Antibody variants against a Synergistota Se/S carrier-like protein

The target is the putative Se/S carrier protein-like domain-containing protein from Synergistota.

Target sequence: MECIATFETTHMALLFERTMRKNGLNVKIVPVPRSLSSSCGLACRYPCEEEERVRSMVQEGQIDVSGYHRL

Starting antibody Fv, each chain numbered sequentially: VH: QVQLVQSGAEVKKPGASVKVSCKAFGYTFTRYEMHWVRQAPGQGLEWVGWINPRNGRTNYAQKFQGRVTMTRDTSISTAYMELSRLRSDDTAVYYCARDNGRYIMFDIWGQGTMVTVSS VL: DIQMTQSPSSVSASVGDRVTIACRASESIFLVLNWYQQRPGKAPQLLIYAASKLQSGVPSRFSGSGSGTDFTLTINSLQPEDFATYYCQQPISTRVTFGGGTKLEIK

A model of the two together, with the target as the first chain:
Amino acid sequence: MECIATFETTHMALLFERTMRKNGLNVKIVPVPRSLSSSCGLACRYPCEEEERVRSMVQEGQIDVSGYHRL
Amino acid sequence: QVQLVQSGAEVKKPGASVKVSCKAFGYTFTRYEMHWVRQAPGQGLEWVGWINPRNGRTNYAQKFQGRVTMTRDTSISTAYMELSRLRSDDTAVYYCARDNGRYIMFDIWGQGTMVTVSS
Amino acid sequence: DIQMTQSPSSVSASVGDRVTIACRASESIFLVLNWYQQRPGKAPQLLIYAASKLQSGVPSRFSGSGSGTDFTLTINSLQPEDFATYYCQQPISTRVTFGGGTKLEIK
């Protein structure tokens, strides 16, 4: 089951990916799905099982995530 | 004033170990990764690895796996890099650098520590 | 690991000249590319981050451009203090890599 995070800026998308990878979470930058809107064209996929870890790392890293979505 | 202050120059023989320290001033030590970068005389910059001071997690460049250990002491805001089984081509200046994670850049560098390995 | 290739390895130029230094990544790093300046005997200093953003205090004669795999650093109207070695860096991977450096020498 896959989840996706969306961002206001490309910078935040890349910061998200870097932060997750440095904490051992394998994530992937993807184009924003057509069903979602975002001011940047990038989103990041992650396993939905990891949602709690992801949100903890986002808060600690002060990453600006515009939305969390289940695919 | 934000700065990183490193320990003094070291002269070592092949086969020995060296431990370089990097003390952080003027910022919250545990909020930023610390990276180590070395530079052999007349050569370019070579990344050695990083440590997360909050939890001690590390990642090392492949060529240093098994020879480098990065640690920290949060009570004195100090990071350490230890390199073992030294050889002459480990002669270099070793820098610590703070990763400003929000902006993804090395914004503060230590002054460098010269490590000379000679027989 | 992501390989960073810098060119040229050295360049001779005069005060007032315009110099362009290239950096190429072995795979896309988007816009996450930093440039550092290193004067002889000194630690590197951050010059540009996110491919094109100048660090505080960096003169406007420095500019960066590029995205994906191909990046450039441009110095307009060289000054005496600009004779140094310049390094590109990708910091996006869990393992950081630097370009080989470009030494800028006075002609």

All structures here are computed, so every effect on binding is a prediction rather than a measurement.

1. Q: Light Phe30 rests against target Leu14 and Leu42, and light Ile92 against target Leu14 and Arg18. What does light F30I/I92V do? A: The modelled interaction gets much weaker, and the starting design remains the incumbent. No reliable binding geometry emerges. Smaller side chains may cover the target's leucines less well, but neither change is isolated.

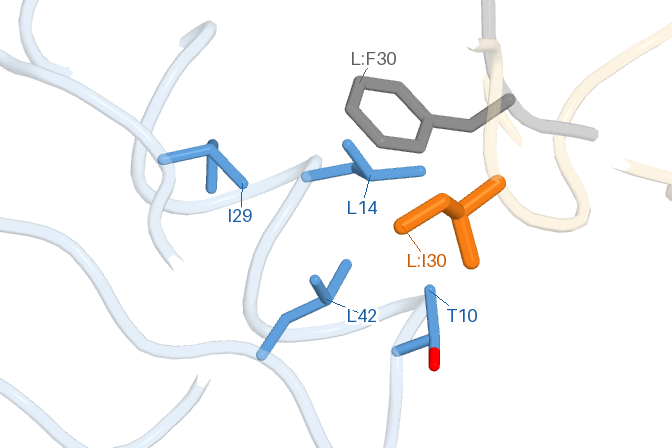
Light F30I, with the old side chain gray, the new one orange, and target Thr10, Leu14, Ile29 and Leu42 blue. In every panel, a dashed line is a polar contact in that particular model; only those that persist from model to model count as bonds in the text.

2. Q: Heavy Glu33 lies against target Lys22 and forms a salt bridge with it, while light Ile92 meets target Leu14 and Arg18. What follows from heavy E33D with light I92Y? A: Predicted affinity is far lower. The antibody cannot be placed with confidence. The shorter aspartate may miss the lysine, or tyrosine may crowd its neighbors.

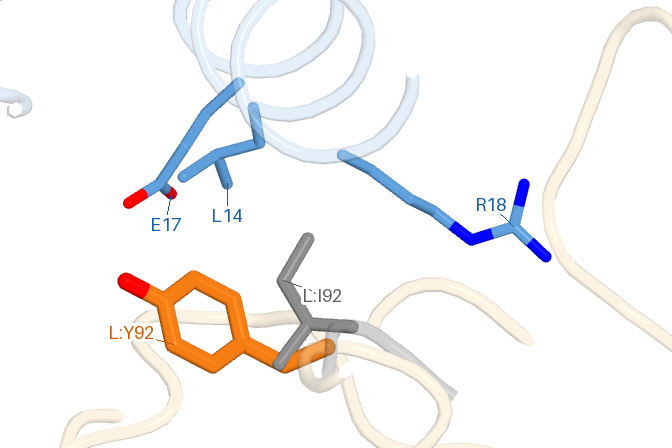
Light I92Y, overlaid on the incumbent's pose, with target Leu14, Glu17 and Arg18.

3. Q: Heavy Tyr103, in CDR-H3, only grazes target His11. How does heavy Y103R fare? A: It is predicted to improve binding and joins the incumbent. Arginine makes equally slight contact with that histidine, so the contacts do not explain the gain.

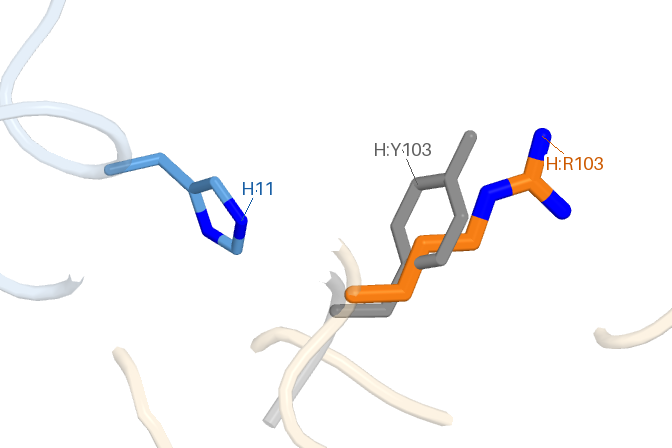
Heavy Y103R with target His11.

4. Q: Heavy Ile104 sits on target His11, Leu15 and Arg18, and light Ser93 brushes target Lys22. What about heavy I104V with light S93I? A: The modelled interface deteriorates sharply. No dependable pose is found. Valine may lose packing against the target helix, or isoleucine may fit poorly in CDR-L3.

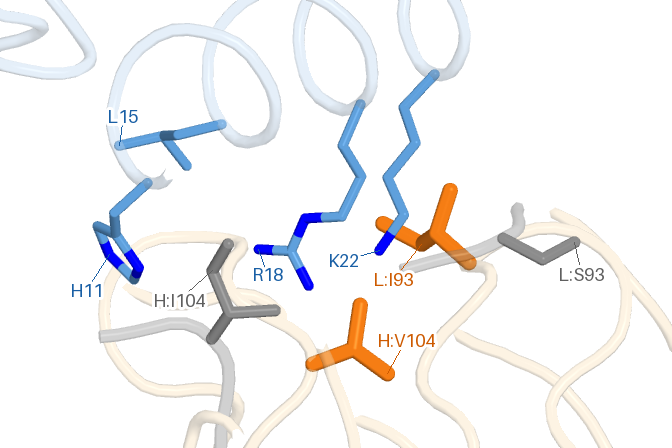
Heavy I104V and light S93I, overlaid on the incumbent's pose, with target His11, Leu15, Arg18 and Lys22.

5. Q: Heavy Gly101 has marginal contact with target Leu15 and Arg18. What does heavy G101M do? A: Predicted affinity is about the same, and the incumbent stays. Methionine also just skims those residues, suggesting that it fits without adding useful packing.

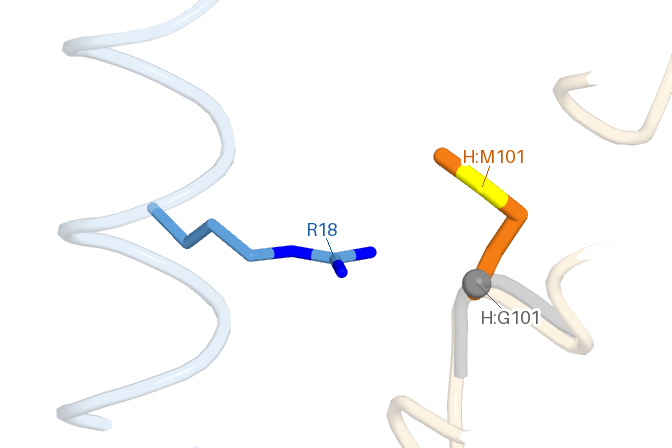
Heavy G101M with target Arg18.

6. Q: Light Ile92 leans on target Leu14 and Arg18. What happens with light I92K? A: The change is computed to be strongly unfavorable. There is no trustworthy pose to inspect. In this incumbent, losing hydrophobic contact while placing a positive charge near target Arg18 may be costly.

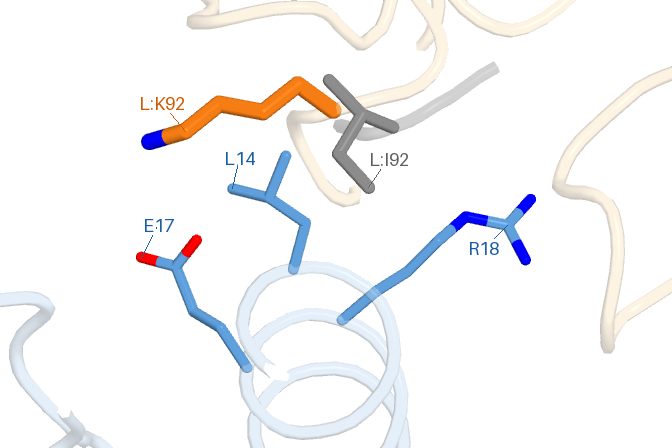
Light I92K with target Leu14, Glu17 and Arg18.

7. Q: Light Ser93 scarcely reaches target Lys22. How does light S93V fare? A: It is predicted to impair binding severely. The complex has no convincing arrangement. A small polar residue may support the shape of CDR-L3 where a branched hydrophobic one cannot, which could also explain step 4.

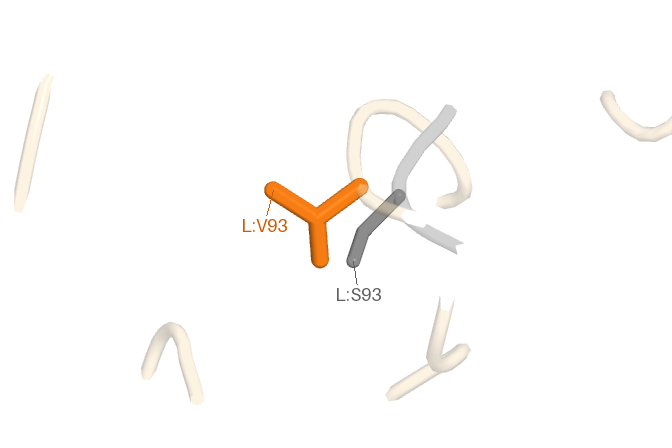
Light S93V, overlaid on the incumbent's pose, with no target residue close enough to draw.

8. Q: Heavy Arg57 contacts target Asn23 and lies near the like-charged target Arg53, while light Ser93 grazes target Lys22. What does heavy R57K with light S93I do? A: The modelled interaction gets far weaker. Its geometry is unresolved. Step 7 casts suspicion on the branched residue at light 93, though the lysine could contribute.

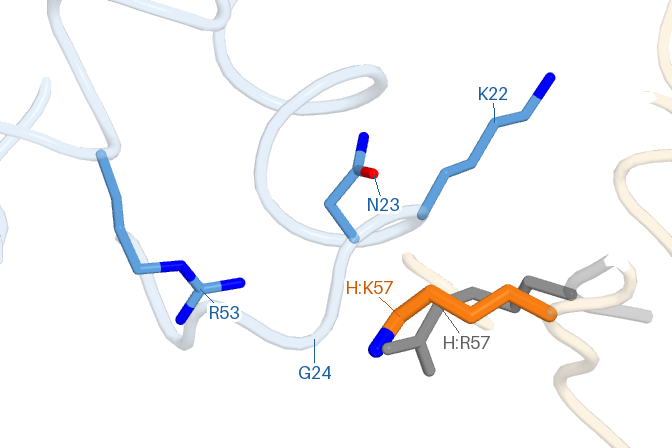
Heavy R57K with target Lys22, Asn23, Gly24 and Arg53.

9. Q: Heavy Gly101 lightly touches target Leu15 and Arg18. What is the effect of heavy G101R? A: Predicted affinity is much lower. No reliable contacts can be assigned. Since methionine is tolerated here, positive charge near target Arg18 is a likelier cause than the loss of glycine.

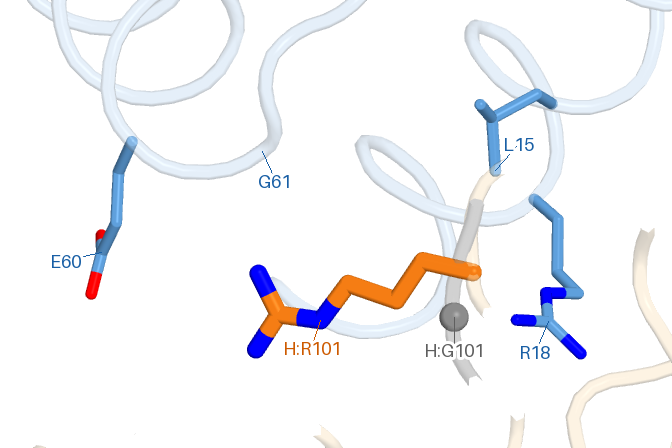
Heavy G101R with target Leu15, Arg18, Glu60 and Gly61.

10. Q: Heavy Gly101 skims target Leu15 and Arg18, while heavy Ile104 presses on both and on target His11. What about heavy G101M/I104M? A: The modelled interface improves greatly, and both changes enter the incumbent. Heavy Met104 keeps the old contacts and adds target Leu14, while heavy Met101 stays peripheral. Because G101M alone is neutral, the gain probably comes from I104M, whose longer, flexible side chain can follow the helix surface.

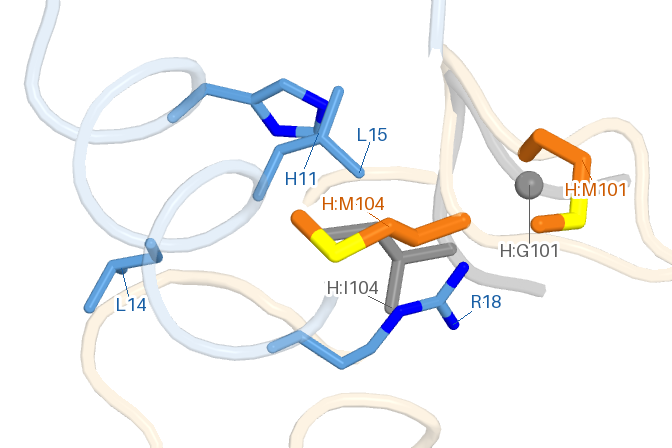
Heavy G101M/I104M with target His11, Leu14, Leu15 and Arg18.

11. Q: Heavy Glu33 and heavy Arg54 form salt bridges with target Lys22 and Glu60, respectively. How does heavy E33W/R54T fare? A: The pair is computed to be highly unfavorable. The antibody's placement becomes uncertain. Neither replacement can form a salt bridge, and tryptophan adds bulk, but these possible costs cannot be separated.

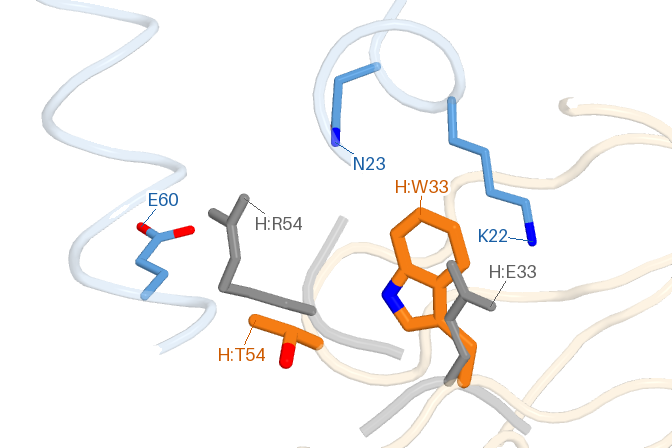
Heavy E33W/R54T with target Lys22, Asn23 and Glu60.

12. Q: The backbone of light Pro91 hydrogen-bonds to target Arg18, and light Thr94 rests on target Arg21 and Lys22. What does light P91A/T94V do? A: The modelled interaction is essentially unchanged, and neither change is kept. The same contacts persist, plausibly because alanine offers the same backbone carbonyl and valine resembles threonine in shape.

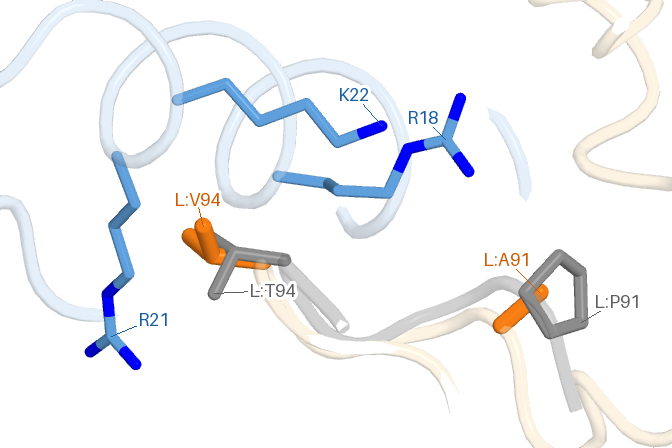
Light P91A/T94V with target Arg18, Arg21 and Lys22.

13. Q: Light Leu31 just reaches target His11, and light Ile92 now packs against target Leu14. What follows from light L31H/I92K? A: Predicted affinity is higher, and this variant becomes the incumbent. Light His31 nestles against target Thr10 and His11, hydrogen-bonding to the latter. Light Lys92 only brushes target Leu14, Glu17 and Arg18, while heavy Arg54 regains packing against target Glu60. Given step 6, histidine plausibly drives the gain, although it is not tested alone and the heavy-chain methionines may also make lysine tolerable.

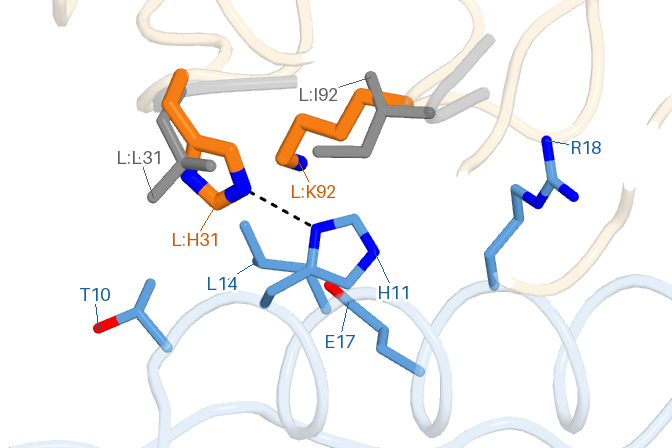
Light L31H/I92K with target Thr10, His11, Leu14, Glu17 and Arg18.

14. Q: Light Phe30 covers target Leu14 and Leu42, and light His31 engages target Thr10 and His11. What happens with light F30I/H31S? A: The modelled interaction gets weaker, so the incumbent stays. Light Ile30 keeps target Leu14 but loses Leu42. Light Ser31 loses the histidine's contacts and merely grazes target Leu14. Light Val32 gains packing on that leucine, apparently too little to offset the shorter reach of the two replacements.

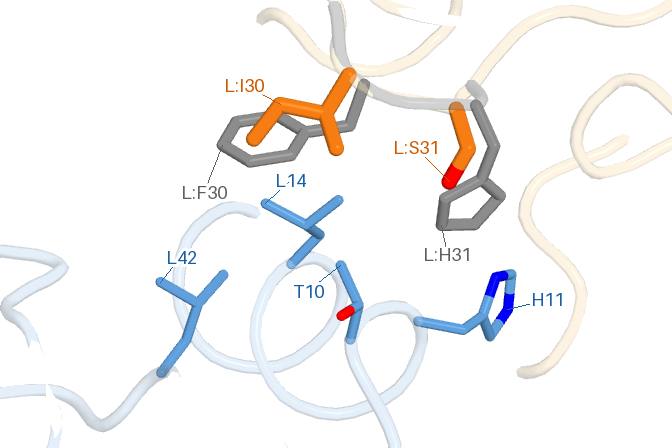
Light F30I/H31S with target Thr10, His11, Leu14 and Leu42.

15. Q: Heavy Arg57 lies against target Asn23, close to target Arg53. What does heavy R57S do? A: The change is computed to be roughly neutral and is not kept. Serine has no persistent target contact, so relief of charge repulsion may balance lost packing, or the position may matter little.

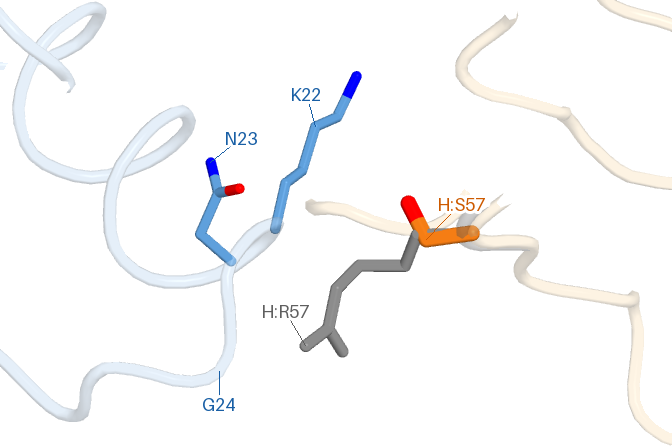
Heavy R57S with target Lys22, Asn23 and Gly24.

16. Q: Heavy Arg54 meets target Glu60 through packing and a salt bridge. How does heavy R54K fare? A: Predicted affinity stays about level, and the incumbent stands. Lysine preserves both interactions, suggesting that either long, positive side chain serves.

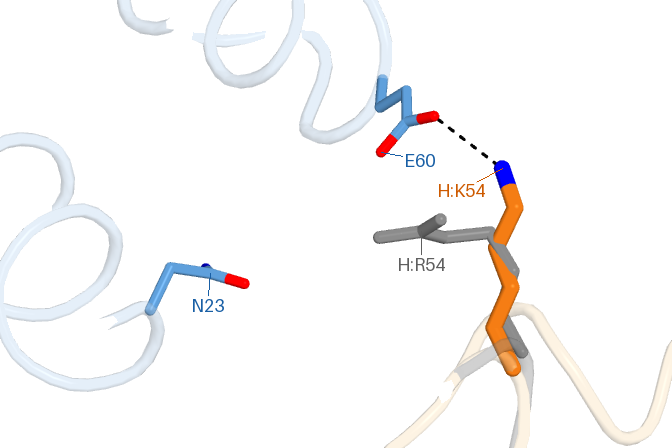
Heavy R54K with target Asn23 and Glu60.

The best design carries heavy G101M/Y103R/I104M and light L31H/I92K. Its interface is modelled with confidence, and its predicted binding is far stronger than the starting design's.

Final sequence: VH: QVQLVQSGAEVKKPGASVKVSCKAFGYTFTRYEMHWVRQAPGQGLEWVGWINPRNGRTNYAQKFQGRVTMTRDTSISTAYMELSRLRSDDTAVYYCARDNMRRMMFDIWGQGTMVTVSS VL: DIQMTQSPSSVSASVGDRVTIACRASESIFHVLNWYQQRPGKAPQLLIYAASKLQSGVPSRFSGSGSGTDFTLTINSLQPEDFATYYCQQPKSTRVTFGGGTKLEIK

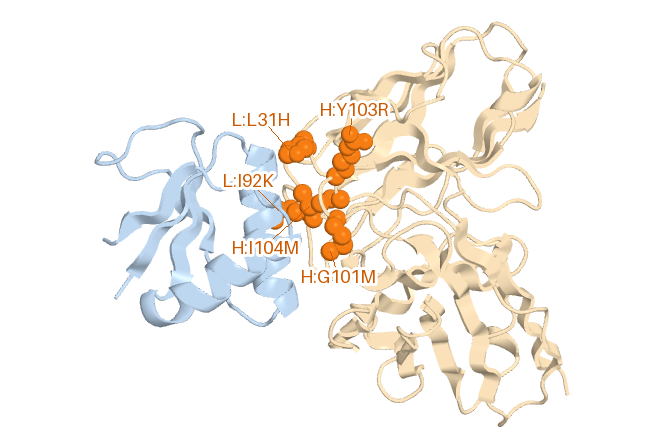
The final complex, with the target pale blue, the antibody pale orange and side chains that differ from the start as orange spheres.

The predictions favor broad coverage of the target helix bearing His11, Leu14, Leu15 and Arg18. That means flexible, hydrophobic methionine at heavy 104, an aromatic ring at light 30 reaching target Leu42, and histidine at light 31 bonding to target His11. Arginine is favored at heavy 103, for unclear reasons.

Around this patch, the favored models pair opposite charges: heavy Glu33 with target Lys22, heavy Asp99 with target Arg18 and Lys22, heavy Arg102 with target Asp64, and arginine or lysine at heavy 54 with target Glu60. Heavy Trp50 adds packing against target Lys22, though it, like heavy Asp99 and Arg102, is never varied. Light 91 and 94 tolerate replacements that preserve their contacts.

The predictions argue against branched hydrophobic residues at light 93, arginine at heavy 101, shrinking light 30 and 31 together, and removing both charges at heavy 33 and 54. Lysine at light 92 depends on context, and is accepted here only alongside light His31 and the two new heavy-chain methionines.